The target was ketohydroxyglutarate aldolase from Tsukamurella: MTPVTVTLSCAHDALDSTVEAVRATGLRVDQVLRNLGVVTGEVDPTKIAALREVDGVGAVEPAQGFTTPSPDDTVQ

The starting binder was a nanobody (numbered sequentially, not by an antibody scheme): QVQLVESGGGLVQPGGSLRLSCAASGFTISDYTMAWFRQAPGKEREGVSWLLTKIDFTTYVDSVKDRFTISRHNANNTVYLQMNMLKPEDTAIYYCAAVSPRQEYVDGPYMEYWGQGTQVTVSS

Predicted structure:
């Protein structure tokens, strides 16, 4: 399995059903940030394309090498 | 006993910078999701930034993107919030919060531990 970040594009009242749809597609859900529509988890790499096709999913990005700027400290 | 202790708040002029610190004790910050929240006068407390565990992913509310940076220093067991280009609307009490990795949801109602808060005031 590979770590991914899923960005949701659905309306807020469809968020819970969209999370369940990505789970049913094969995402092992780790964390959900409902207010921002972000879901992190792990998935078989062969299923990443299927995740992207789920209604309400805006993006799926592999988590390795995905970072934000950290000017003062090391996160890794 | 878990404790979160914020520091670094204060009065700053618009366009200025502050760095908030959150010293954690009773747990290892790299094992937890760490977050910053804020509550402005007359408003509900809102999430500002998250450092999600497992993949070390950081994210921010849109209003602070490119201005605020969450980070951690594992040797000090401390989380930071670097706040740049501060605006009057950033005036609030800023809270450090934590939730264990067993909790799937990481929004405010699901946070397990809260600091006492530190006041940030941005005014000319």

Every structure and binding outcome here was predicted by computation rather than measured.

## Trial 1: p.Thr58Val

Thr58, in the binder's CDR2 loop, had no consistent contact with the target. The valine variant scored level with the starting design, which remained the reference, the best design so far. Val58 made no lasting contact either, so trading a hydroxyl for a methyl probably mattered little.

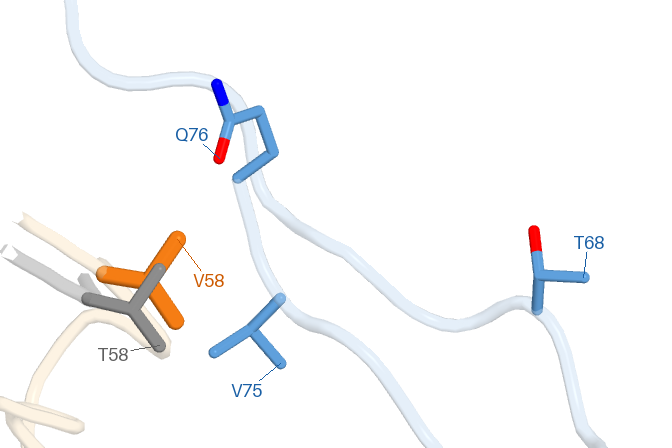
The p.Thr58Val site, with the old side chain gray, the new one orange, and target Thr68, Val75 and Gln76 blue. In every panel, a dashed line is a polar contact in that particular model; a bond that most other predictions lack is treated as absent in the text.

## Trial 2: p.Leu52Asp

Leu52 in CDR2 rested against target Gln31. With aspartate, the modelled interaction became much weaker. No reliable binding pose emerged, perhaps because a partly buried charge is costly where a nonpolar side chain once sat.

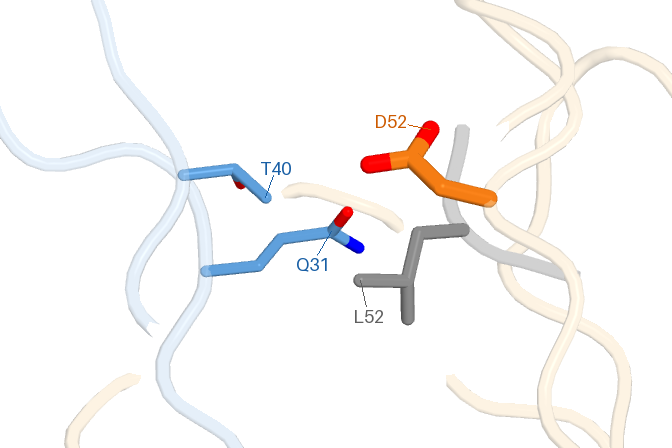
The p.Leu52Asp variant laid onto the reference pose, with target Gln31 and Thr40.

## Trial 3: p.Thr33Leu

Thr33 in CDR1 formed a hydrogen bond with target Gln31. Leucine scored far below the reference, and the binder could not be placed with confidence. A leucine side chain cannot make that bond, and its bulk may also have crowded the site.

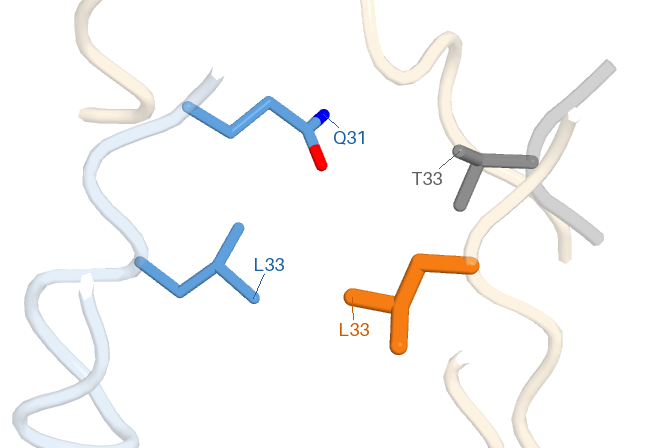
The p.Thr33Leu site beside target Gln31 and Leu33.

## Trial 4: p.Thr59Val

Thr59 in CDR2 grazed target Leu33 and Leu36. Valine left the modelled interaction essentially unchanged and was not kept. Val59 sat against target Leu33, binder Leu52 replaced Ile55 against target Thr40, and binder Phe57 reached target Ala63. Valine's resemblance to threonine in shape probably made it tolerable.

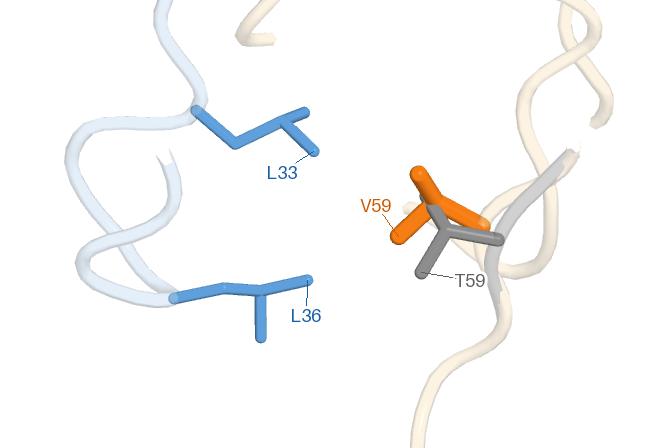
The p.Thr59Val site with target Leu33 and Leu36, the old binder laid onto the new pose.

## Trial 5: p.Asp107Met

Asp107 in CDR3 lay against target Leu33 and Arg34 and hydrogen-bonded to the backbone of target Arg34 and Asn35. Methionine weakened the modelled interaction sharply, leaving no dependable pose. A carboxylate readily accepts hydrogen bonds from backbone amides, a role methionine presumably could not fill.

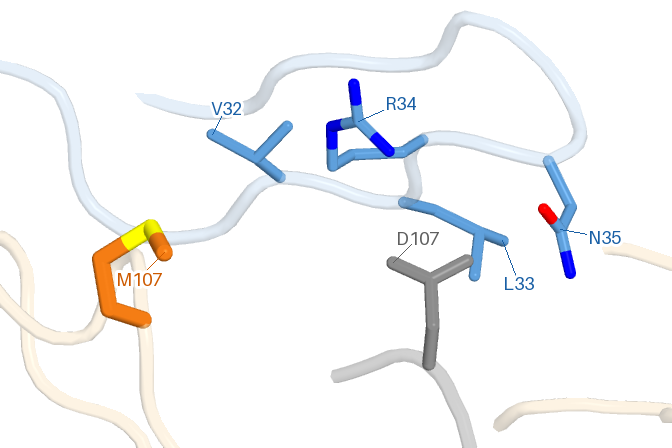
The p.Asp107Met variant laid onto the reference pose, with target Leu33, Arg34 and Asn35.

## Trial 6: p.Phe57Asn

Phe57 in CDR2 lightly brushed target Thr5, Val38 and Thr40. The substitution scored below the reference. Its placement was uncertain, but a small polar amide may have covered these strand residues less well than the ring.

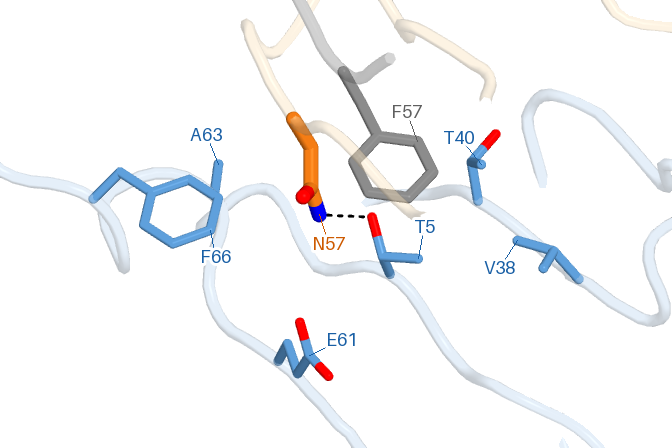
The p.Phe57Asn site near target Thr5, Val38 and Thr40.

## Trial 7: p.Tyr105Leu

Tyr105 in CDR3 leaned on target Val32 and Arg34. The modelled interaction got weaker with leucine, and no convincing pose was found. An aromatic ring can interact favorably with arginine's positive charge, for which leucine probably offered no replacement.

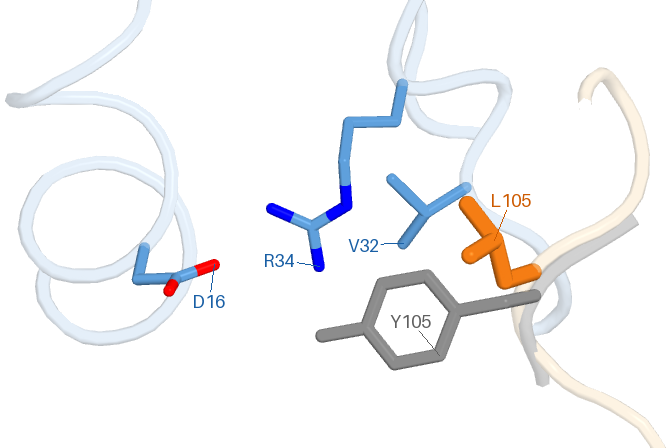
The p.Tyr105Leu site with target Asp16, Val32 and Arg34.

## Trial 8: p.Tyr105Asp

The same tyrosine, against target Val32 and Arg34, was next changed to aspartate. This variant scored above the reference and took its place. Asp105 gave up the contact with target Val32 but formed a salt bridge with Arg34, suggesting that complementing the arginine's charge mattered more than bulk.

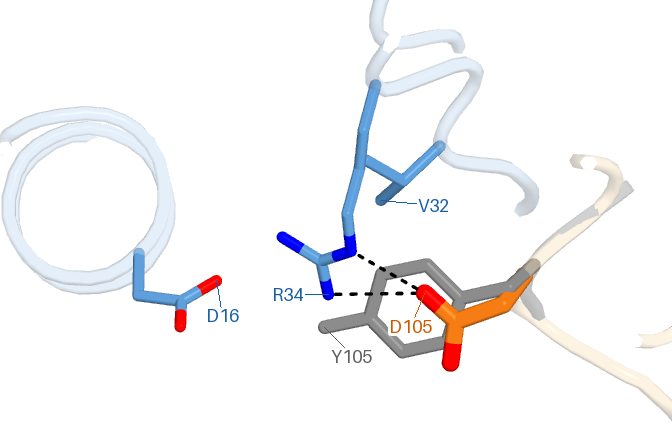
The p.Tyr105Asp site with target Asp16, Val32 and Arg34.

## Trial 9: p.Leu52His

In the reference now carrying Asp105, binder Leu52 only skimmed target Gln31 and Thr40. Histidine made the modelled interaction far weaker. There was no trustworthy pose to inspect, though the polar ring may have lacked hydrogen-bond partners here.

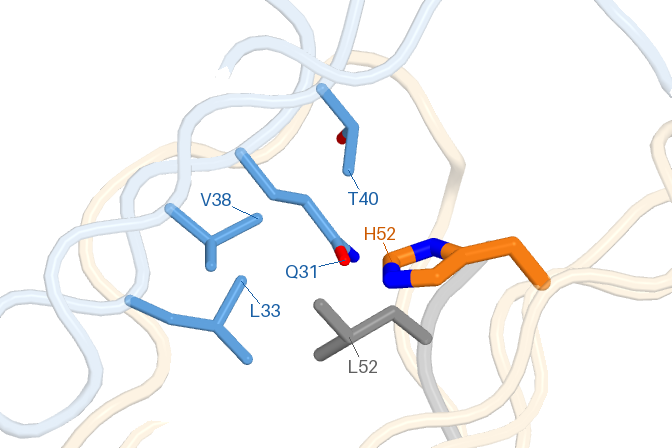
The p.Leu52His site facing target Gln31, Leu33, Val38 and Thr40.

## Trial 10: p.Glu104Lys

Glu104 in CDR3 made a salt bridge with target Arg23, touched target Val29 and Val32, and shared a backbone hydrogen bond with the latter. The lysine variant fell far below the reference and had no settled pose. Repulsion between lysine and the target's arginine was a likely cause.

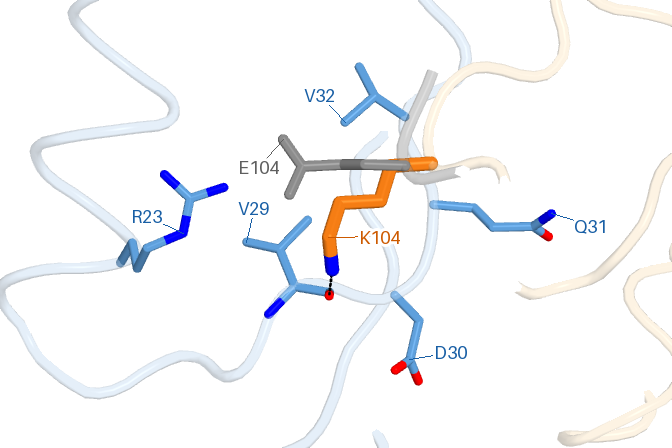
The p.Glu104Lys site beside target Arg23, Val29 and Val32.

## Trial 11: p.Phe57Asn

This substitution was repeated in the Asp105 background, where binder Phe57 rested on target Thr5. The modelled interaction became much weaker, again without a reliable pose. The larger loss may reflect the ring's fuller contact in this reference.

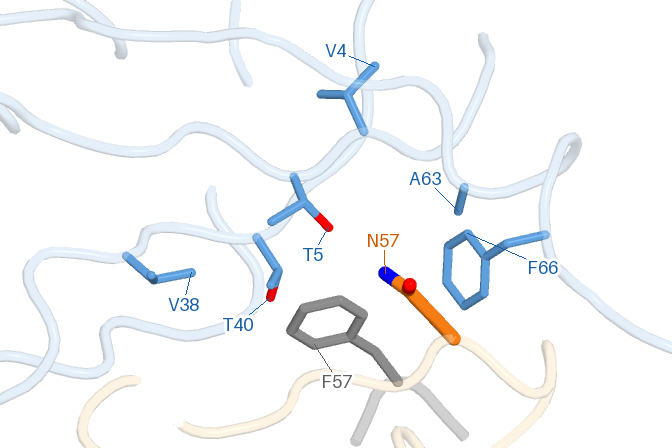
The p.Phe57Asn site with target Val4, Thr5, Val38 and Thr40.

## Trial 12: p.Leu52Pro

Binder Leu52, in glancing contact with target Gln31 and Thr40, became proline. The design scored far below the reference and could not be positioned reliably. Proline restricts the backbone and lacks an amide hydrogen, so it may have distorted CDR2.

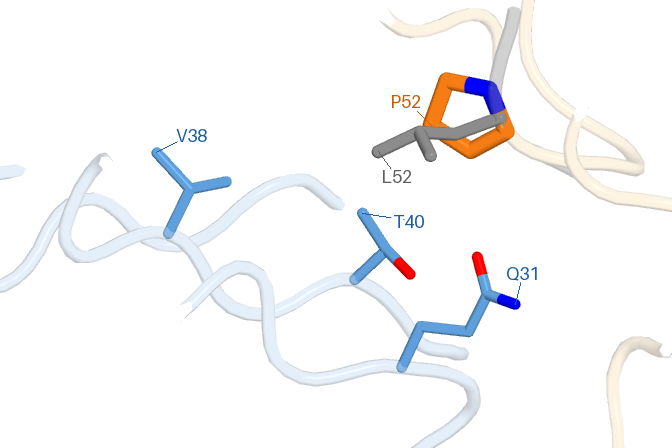
The p.Leu52Pro site near target Gln31, Val38 and Thr40.

## Trial 13: p.Thr59Ser

Serine replaced binder Thr59, which lay just within reach of target Leu33 and Leu36. A much weaker modelled interaction followed, with no clear pose. Because valine had been tolerated in the starting background, a branched side chain may matter here, though such light contacts hardly explain so large a loss.

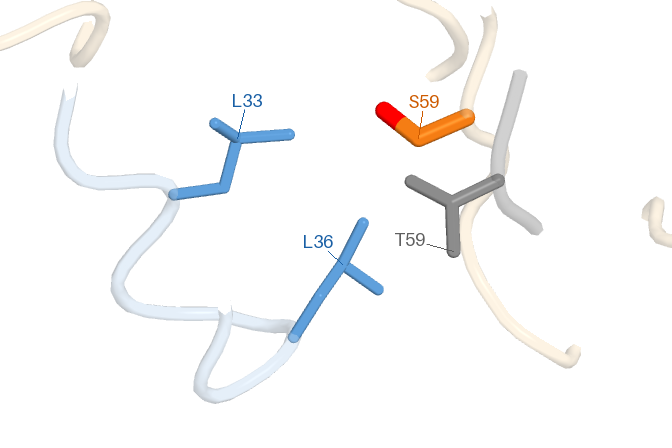
The p.Thr59Ser site beside target Leu33 and Leu36.

## Trial 14: p.Leu51Phe

Leu51 in CDR2 made no persistent target contact. Phenylalanine scored far below the reference and left the pose unresolved. Interface contacts do not explain this; the larger ring may have disturbed the nanobody's own packing.

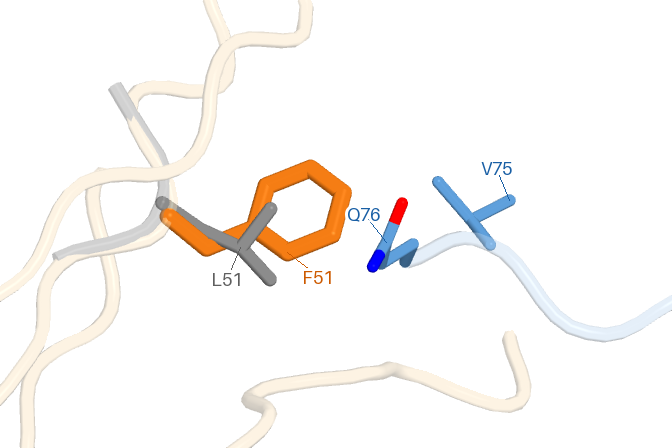
The p.Leu51Phe variant laid onto the reference pose, with target Val75 and Gln76.

## Trial 15: p.Leu52Phe

Binder Leu52, still grazing target Gln31 and Thr40, was exchanged for phenylalanine. The modelled interaction got stronger, and Phe52 joined Asp105 in the reference. The ring settled against both target residues, the pose shifted, and binder Ser100 and Gln103 gained backbone hydrogen bonds to target Gln31. A large nonpolar ring probably filled the space better than leucine, without the polarity of aspartate and histidine or the backbone constraint of proline.

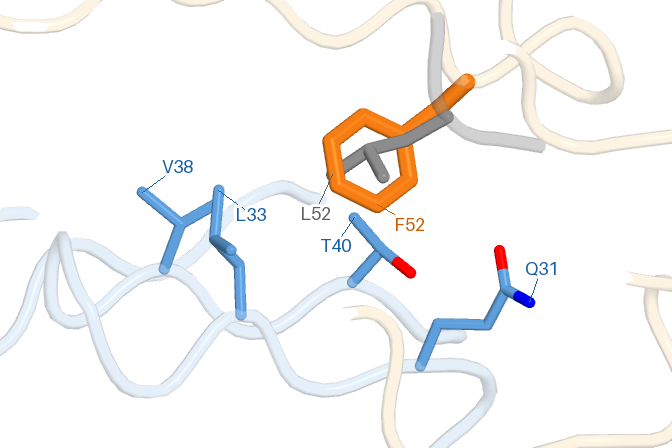
The p.Leu52Phe site facing target Gln31, Leu33, Val38 and Thr40.

## Trial 16: p.Pro101Asn

Pro101 in CDR3 had only marginal contact with target Gln31. Asparagine scored above the reference and was carried forward. Its contact with that glutamine was just as marginal, so contacts do not account for the gain. Removing proline may have let the loop adopt a more favorable shape.

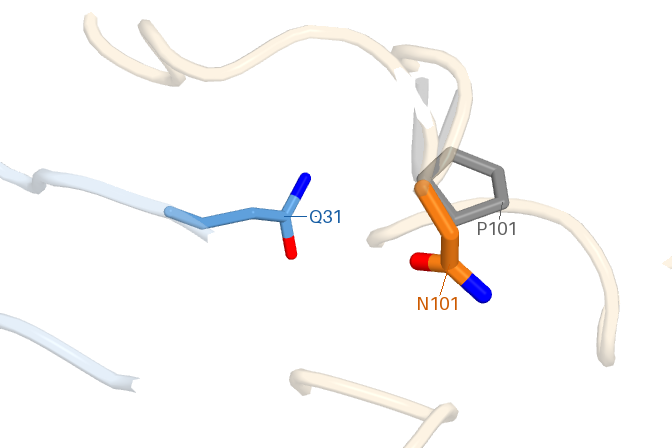
The p.Pro101Asn site near target Gln31.

## Trial 17: p.Glu104Thr

Binder Glu104 still paired with target Arg23, touched target Val29 and Val32, and bonded to the latter's backbone. Threonine made no appreciable difference to the modelled interaction, and the reference kept glutamate. Thr104 retained only the backbone hydrogen bond. The salt bridge therefore seemed dispensable, and the earlier loss with lysine more likely came from introducing a positive charge.

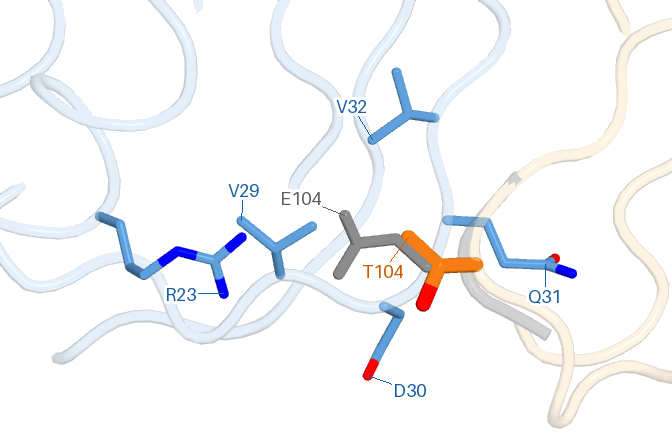
The p.Glu104Thr site beside target Arg23, Val29 and Val32.

## Trial 18: p.Val106Arg

Val106 in CDR3 nestled against target Gln31 and Leu33, its backbone hydrogen-bonded to that of target Val32. Arginine greatly weakened the modelled interaction and gave no credible pose. A long, charged side chain probably could not fit where the two backbones ran so close.

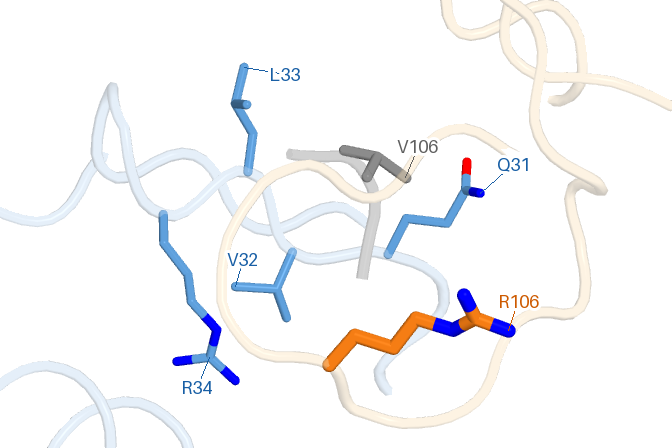
The p.Val106Arg variant laid onto the reference pose, with target Gln31, Val32 and Leu33.

## Trial 19: p.Asp107Tyr

Binder Asp107 still touched target Leu33 and Arg34 and bonded to the backbone of target Arg34 and Asn35. With tyrosine, the design scored far below the reference. The pose shifted, and Tyr107 merely lay against target Arg34, without the hydrogen bonds. Together with the methionine result, this suggested a need for a short hydrogen-bond acceptor.

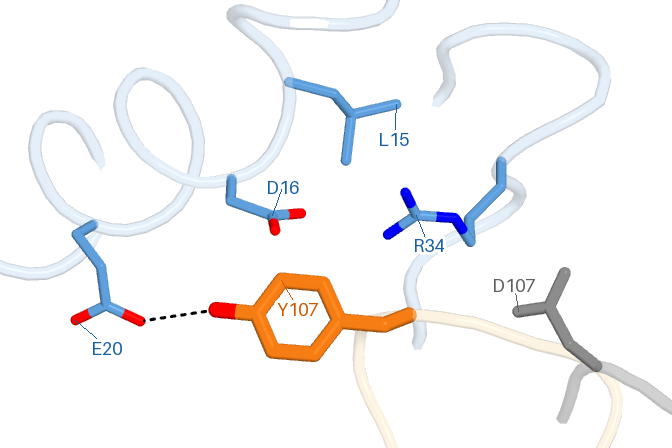
The p.Asp107Tyr site with target Leu15, Asp16, Glu20 and Arg34, the old binder laid onto the new pose.

## The final design

The best design came from trial 16 and combined p.Leu52Phe, p.Pro101Asn and p.Tyr105Asp: QVQLVESGGGLVQPGGSLRLSCAASGFTISDYTMAWFRQAPGKEREGVSWLFTKIDFTTYVDSVKDRFTISRHNANNTVYLQMNMLKPEDTAIYYCAAVSNRQEDVDGPYMEYWGQGTQVTVSS

It scored far above the starting design, with a confidently predicted interface. Binder Phe52 also reached target Leu33, binder Lys54 formed a salt bridge with target Asp30, and binder Asp56 hydrogen-bonded to target Gln76. These added contacts could not be assigned to any single substitution.

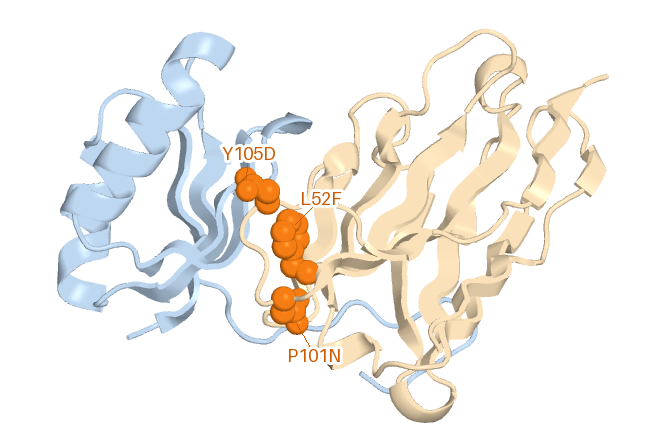
The final complex, with the target pale blue, the binder pale orange and the substituted side chains as orange spheres.

## What the target wants

The predictions favored a binder that engaged the target from Val29 to Leu36, especially around Gln31. In CDR3, this meant backbone pairing from positions 104 and 106 to target Val32, a compact nonpolar valine at 106, and aspartates at 105 and 107 to meet the charge and backbone of target Arg34, respectively. Binder position 104 accepted glutamate or threonine, and asparagine was preferred to proline at 101.

Elsewhere in the binder, the predictions favored a hydrogen-bonding threonine at 33, phenylalanines at 52 and 57, and threonine or valine at 59. Binder Trp50 covered target Leu33 and Leu36 but was never varied.

They argued against positive charge at binder positions 104 and 106, bulkier replacements at 33 and 107, leucine at 105, polar residues at 52 and 57, and proline at 52. Even positions with little or no target contact called for care, since enlarging binder Leu51 or trimming Thr59 made the modelled interaction much weaker.